Engineer: The target is a DUF4177 domain-containing protein from Couchioplanes caeruleus, possibly just one domain, and the binder is a nanobody.

Target sequence: MTAPRPPRWFSAEDIVHGRVSLAGYPFRYIWINATPSSGFRVTVASGSTVAAMVDMVFTAAEMLEAEGWQVVNFEQDGKVAYLRRPA

Starting nanobody: QVQLVESGGGLVQAGGSLRLSCAASGITVSNYNMAWYRQDPGKQRALVARIFRNGNTIYDDSVKGRFTISRDNAKNTVHLQMNSLKPEDTAVYYCNAYRITVPSDYWGQGTQVTVSS

Predicted complex (target, then binder):
């Protein structure tokens, strides 16, 4: 039996809203961004689509850091994060 | 096994306050991202407030400044202080425990909040 290869990408919105599980996740490198994959809407201040994206990415990254992941790099002014966990 | 039990709901007049409580067993609340969700009839559950493992909080914009989520690690409980209640706050409120390394969340049974005008 072949298990499907899990994705490396996760939506920060999905992480913050509890829609992601990394239980049994096999890889040590992932990346996240602010792209929503659900119909949930977050109301934010004017001019704040970029700020809301960055806040979402940072919030998700902090949740992952609490589980032993480390941010390796940010791209796109904080809208993308690359994370690694130790072996 | 894991159990989340909500209490503190009820009927209250607009402008009033309620304090919801979530008593947890089988988990330690400080090890989870704890939250309150609400469910309106015919809709999916929506996040109201979350307290992260590190103590940071987020709120839905409609409740900012009126609701406060808090955690009592010694009593293993999570609370939602709901002030300045409005009729649109009427919903079933659920306690939720989420941790990204656990396969699925835990949910309570829900507590009804009804705000009369």
């Amino acid at each position: 039996m072949t298990a499907p290869r899990p994705p490396r990408w996760f939506s920060a919105e999905d992480i913050v809203h509890g829609r992601v599980s990394l239980a049994g996740y096999p890889f040590r490198y992932i990346w996240i961004n602010a792209t929503p994959s659900s119909g949930f809407r977050v109301t934010v201040a004017s001019g704040s689509t970029v700020a809301a994206m960055v806040d979402m990415v940072f919030t998700a990254a902090e949740m992952l850091e609490a589980e032993g992941w480390q941010v390796v790099n940010f791209e796109q002014d904080g809208k993308v994060a690359y994370l690694r966990r130790p072996a | 096994q894991v159990q989340l039990v909500e209490s503190g709901g009820g009927l209250v007049q607009a402008g009033g306050s309620l304090r919801l409580s979530c008593a947890a067993s089988g988990i330690t609340v400080s090890n989870y991202n704890m939250a309150w969700y609400r469910q309106d009839p015919g809709k999916q559950r929506a996040l109201v407030a979350r307290i992260f493992r590190n103590g940071n909080t987020i709120y839905d914009d409609s409740v900012k400044g009126r609701f406060t989520i808090s955690r009592d690690n010694a009593k293993n409980t999570v609370h939602l202080q709901m002030n300045s209640l409005k009729p649109e706050d009427t919903a079933v409120y659920y306690c939720n425990a989420y941790r990204i390394t656990v396969p699925s969340d835990y949910w309570g049974q829900g507590t009804q909040v009804t705000v009369s005008s």

Where is the site?

Analyst: It spans target residues 14 to 23, a helix running into a loop, and a helical face from Thr59 to Glu67, with Trp69 just beyond. Numbering is sequential along each chain, without an antibody scheme. All structures and judgments of binding here come from computation, not measurement.

Engineer: What does the binder's Tyr98 to Asn do, in CDR3?

Analyst: It is predicted to destabilize the complex severely. Tyr98 rests against target Gly18 and Met63 and hydrogen-bonds to the Val20 backbone. With Asn, no reliable binding pose emerges, perhaps because it is too short to do both jobs.

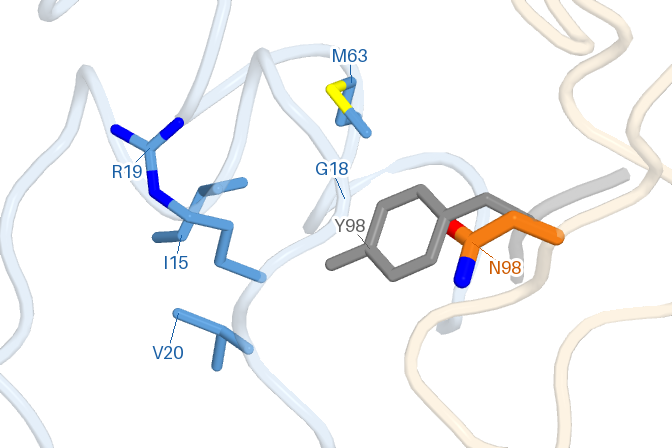
Tyr98 to Asn near target Gly18, Val20 and Met63, with the old side chain gray, the new one orange and target residues blue. These views use one predicted model apiece and draw its polar contacts as dashes; the text goes by what most predictions agree on, which may be fewer bonds.

Engineer: And Tyr98 to Gln?

Analyst: This is a far poorer predicted binder too, with uncertain placement. Gln reaches further than Asn and can hydrogen-bond, but lacks the broad ring that presumably suits Gly18 and Met63.

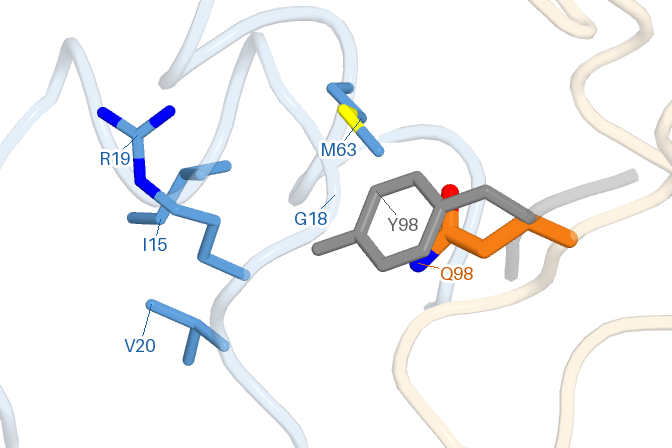
Tyr98 to Gln near target Gly18, Val20 and Met63.

Engineer: Tyr98 to Pro?

Analyst: Again the complex is predicted to be strongly destabilized, and no pose is dependable. Pro offers neither aromatic surface nor hydroxyl, and may distort the backbone.

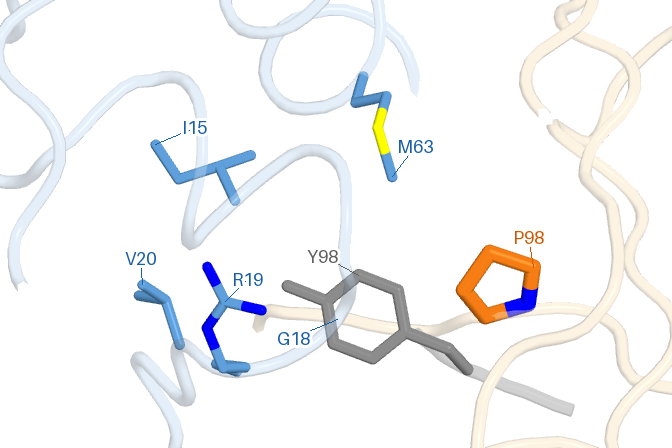
Tyr98 to Pro near target Gly18, Val20 and Met63.

Engineer: Further along CDR3, what about Ile100 to Val with Val102 to Leu?

Analyst: The pair is predicted to stabilize the complex and becomes the baseline. Val100 keeps the backbone hydrogen bonding to target Leu22 and the packing against Leu64 and Glu67, but gives up Ile's packing on Ile15, Val20 and Leu22. Leu102 preserves a backbone bond to target Ser21. These contacts don't explain the gain, and neither edit is tested alone.

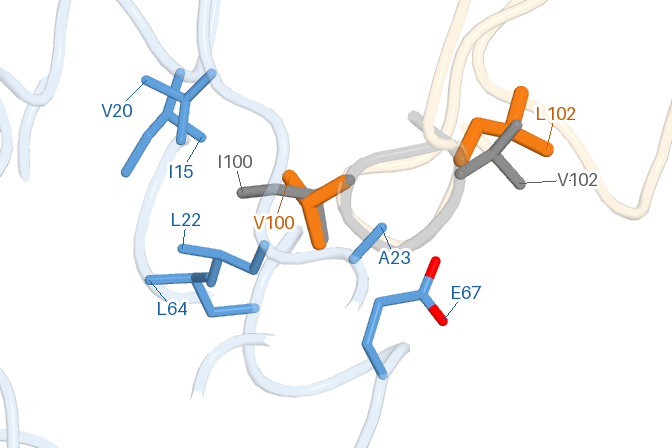
Ile100 to Val and Val102 to Leu near target Leu22, Leu64 and Glu67.

Engineer: Now Val100 to Ala with Thr101 to Val?

Analyst: That variant is a much poorer predicted binder, without a trustworthy pose. In the baseline, Val100 lies against target Leu64, and both residues touch Glu67. Ala may leave a hydrophobic gap, though the Thr101 edit could contribute.

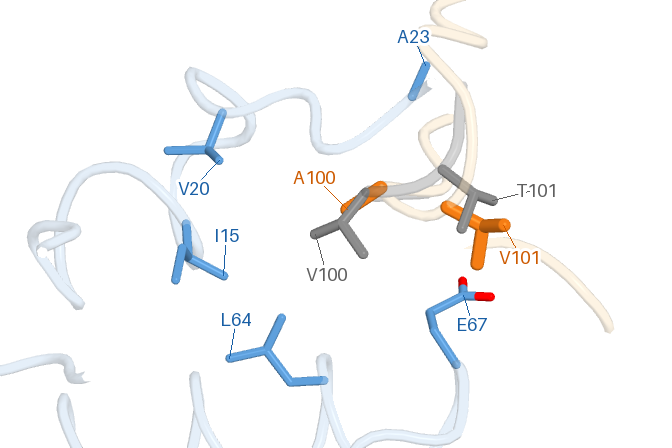
Val100 to Ala and Thr101 to Val, overlaid on the earlier pose near target Leu64 and Glu67.

Engineer: What of Asn56 to Tyr in CDR2, plus Arg99 to His in CDR3?

Analyst: Together they are predicted to destabilize the complex greatly, leaving the pose unresolved. Asn56 only grazes target Glu62, while Arg99 packs against Glu67 and forms a salt bridge with it. The shorter, mostly neutral His may lose that pairing, or bulky Tyr may crowd the edge.

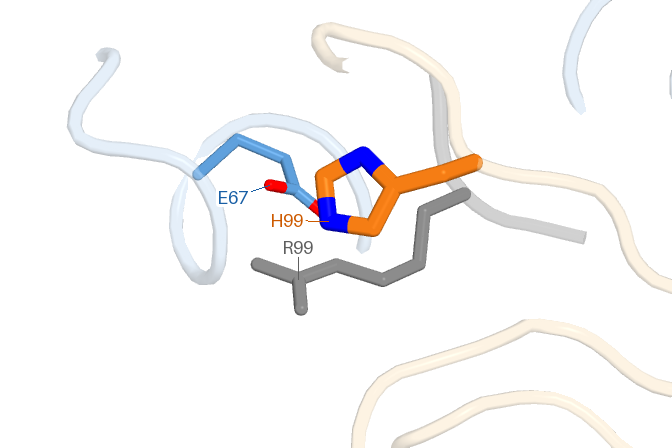
Arg99 to His beside target Glu67.

Engineer: Phe52 to Met in CDR2, with Arg99 to Lys?

Analyst: Predicted binding is essentially unchanged, so the baseline stays. Phe52 covers target Val16, Thr59 and Met63, whereas Met52 reaches only Met63, which binder Asn33 now also packs against. Lys99 still leans on Glu67 without the salt bridge, so that bridge seems dispensable here.

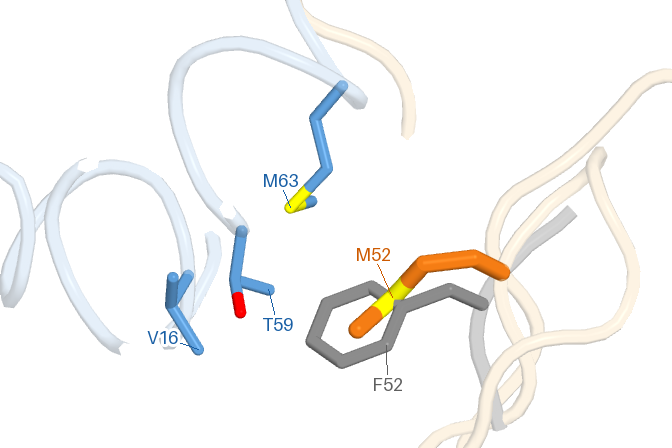
Phe52 to Met near target Val16, Thr59 and Met63.

Engineer: How does Arg50 to Glu fare, also in CDR2?

Analyst: It is a far poorer predicted binder, with no convincing pose. Arg50 hydrogen-bonds to the backbone of target Val16. Exposed carbonyls near a helix end suit a positive donor, and Glu probably cannot serve that role.

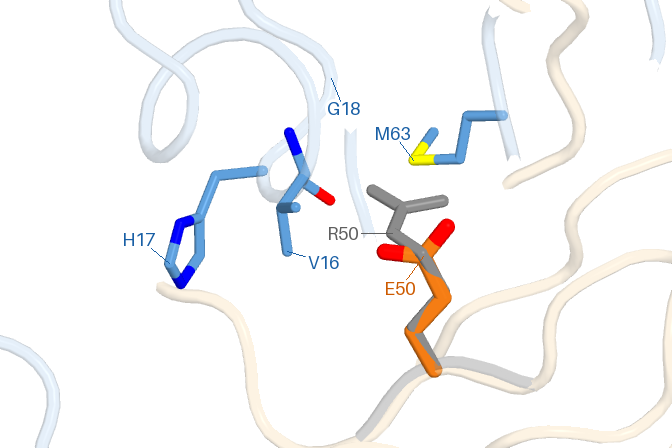
Arg50 to Glu, overlaid on the earlier pose near target Val16 and His17.

Engineer: And Arg50 to Ser with Val100 to Asn?

Analyst: A large destabilization is predicted, again without reliable placement. Ser is probably too short to reach target Val16, and Asn puts a polar amide where Val meets the target's hydrophobic Leu64. Either could be responsible.

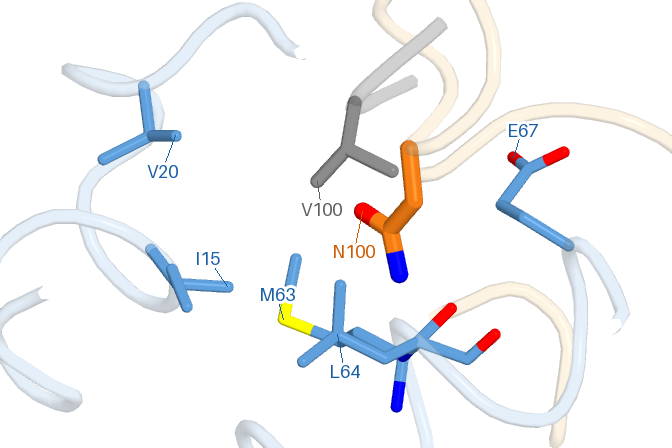
Val100 to Asn, overlaid on the earlier pose near target Ile15, Val20 and Leu64.

Engineer: Asn33 to Pro in CDR1, with Asn56 to Asp?

Analyst: This is a much poorer predicted binder whose pose is unclear. The two Asn residues merely brush target Met63 and Glu62, respectively, so lost contacts explain little. Pro might disturb the binder's backbone, or Asp might repel Glu62.

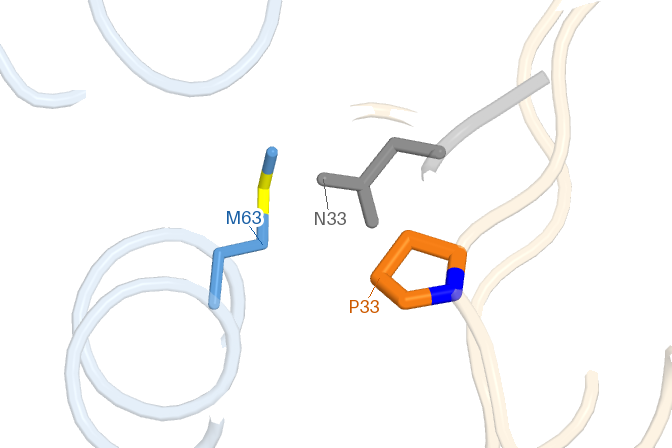
Asn33 to Pro beside target Met63.

Engineer: What happens with Arg53 to Met in CDR2?

Analyst: It is predicted to stabilize the complex and is carried forward. Arg53 hydrogen-bonds to the target's Ala66 backbone and forms a salt bridge with Glu67; Met packs against both instead. Binder Val100 and Thr101 gain backbone hydrogen bonds to Glu67, suggesting that removing Arg frees that carboxylate for CDR3.

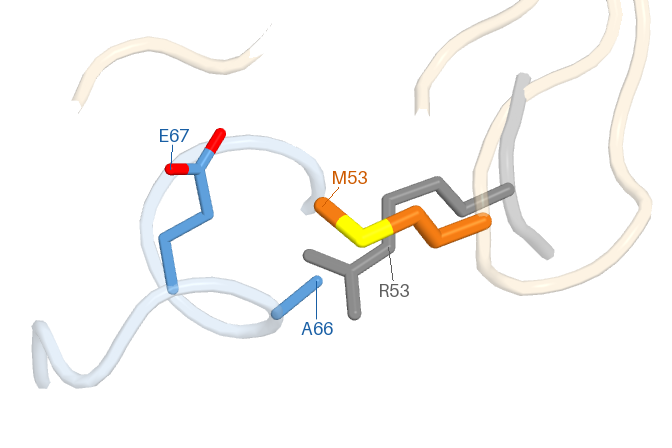
Arg53 to Met beside target Ala66 and Glu67.

Engineer: Thr101 to Val by itself?

Analyst: That gives a poorer predicted binder. Thr101 hydrogen-bonds to target Glu67 through both backbone and side chain. Val only packs there, and binder Val100 loses its own packing on Glu67. In this loop, the hydroxyl appears useful.

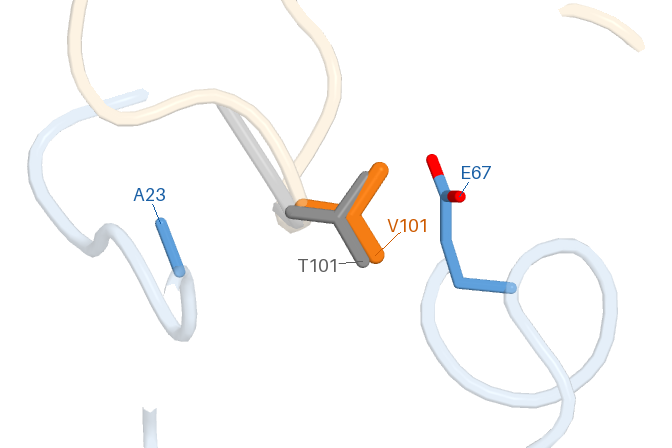
Thr101 to Val near target Ala23 and Glu67.

Engineer: Ile58 to Glu, at the end of CDR2, with Tyr98 to Arg?

Analyst: The complex is predicted to be heavily destabilized, with no credible pose. Ile58 has only marginal contact with target Val16, whereas Tyr98 fits against Gly18, Val20 and Met63 and bonds to the Val20 backbone. The earlier Tyr98 variants make the lost ring a likely cause, though Glu58 may contribute.

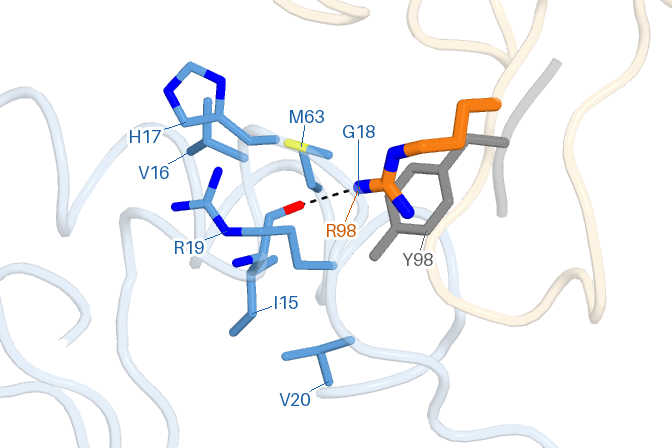
Tyr98 to Arg near target Gly18, Val20 and Met63.

Engineer: What about Thr101 to Val together with Pro103 to Gly?

Analyst: This is a better predicted binder and the new baseline. Val101 loses Thr's side-chain bond but keeps the backbone bond to target Glu67, adds backbone pairing with Ala23, and packs against Glu67 and Trp69. Gly103 only skims Ser21 and Ala23, whereas Pro packed on Ala23.

Binder Tyr98 and Val100 gain contact with target Ile15, and Asn33 with Met63, while Val100 loses its Glu67 packing and Leu102 its Ser21 bond. Since Val101 alone was unfavorable, Gly's flexibility may let the loop settle differently, though Gly103 is not tested alone.

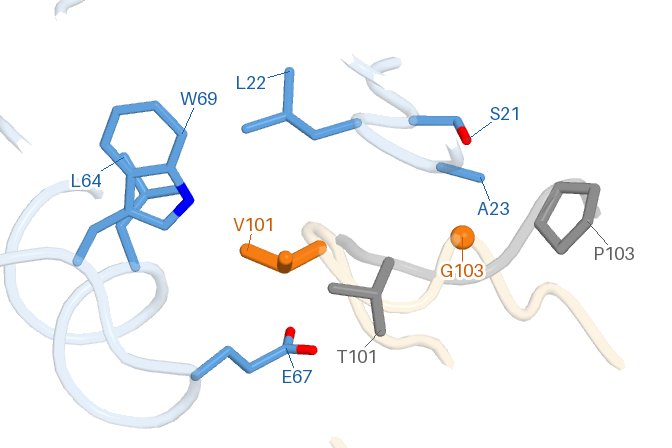
Thr101 to Val and Pro103 to Gly near target Ala23, Glu67 and Trp69.

Engineer: Asn56 to Ala with Leu102 to Trp?

Analyst: They are predicted to destabilize the complex sharply. Ala56 gives up a faint contact with target Glu62, and Trp102 keeps Leu's backbone bond to Glu67. Binder Phe52 gains target Val16 and binder Asn54 bonds to Glu62, but Val100 comes away from target Ile15 and Met63. Trp's bulk may shift the loop, although the edits can't be separated.

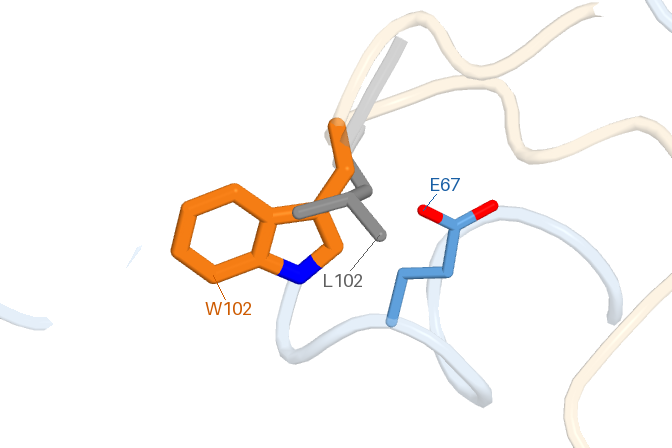
Leu102 to Trp beside target Glu67.

Engineer: And Val101 to Thr with Leu102 to Val?

Analyst: The result is a far poorer predicted binder. Thr101 regains a side-chain bond to target Glu67 but loses Ala23 pairing and Trp69 packing, and Val102 lacks Leu's backbone bond to Glu67. Binder Val100 leaves target Ile15 and Met63 for Glu67, and Asn33 also trades Met63 for Glu67. New polar contacts, including binder Asn56 to target Glu62, apparently don't compensate.

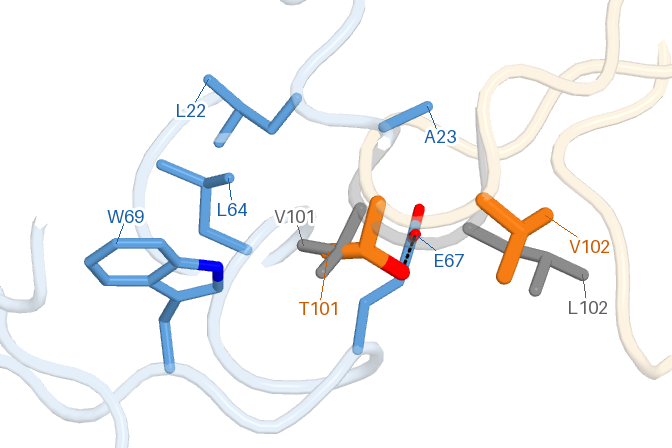
Val101 to Thr and Leu102 to Val near target Ala23, Glu67 and Trp69.

Engineer: Which design comes out best overall?

Analyst: The one carrying Arg53 to Met, Ile100 to Val, Thr101 to Val, Val102 to Leu and Pro103 to Gly. It is a far better predicted binder than the start, with a confidently modelled interface.

Final sequence: QVQLVESGGGLVQAGGSLRLSCAASGITVSNYNMAWYRQDPGKQRALVARIFMNGNTIYDDSVKGRFTISRDNAKNTVHLQMNSLKPEDTAVYYCNAYRVVLGSDYWGQGTQVTVSS

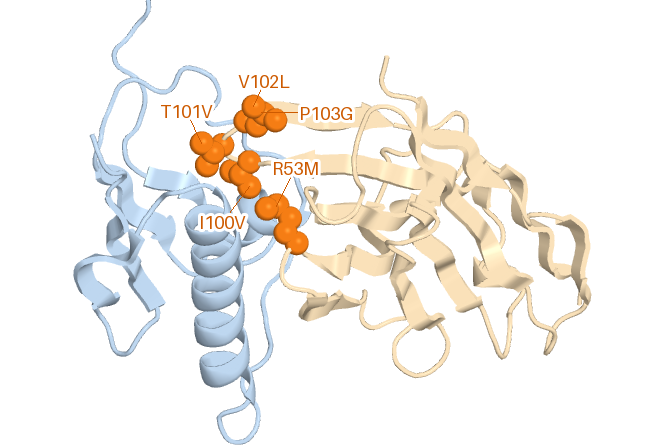
The final complex, with the target pale blue, the binder pale orange and side chains that differ from the start as orange spheres.

Engineer: So what does this target want from a binder?

Analyst: The predictions favor Tyr98 against target Gly18 and Met63, and Arg50 as a long donor to the Val16 backbone. They favor Val100 in the hydrophobic patch around target Ile15, Val20 and Leu64, with CDR3's backbone bonding to Leu22, Ala23 and Glu67. Met53 is preferred over Arg beside target Ala66. Val101 suits target Trp69 when accompanied by Gly103, with Leu102 between them. Binder Tyr37 and Leu47 meet target His17 throughout but are untested, and Met52 with Lys99 is tolerated in place of Phe and Arg.

The predictions argue against replacing Tyr98 or Arg50. With less certainty, because these edits come in pairs, they disfavor a tiny or polar residue at 100, His99, Pro33, and Trp at 102.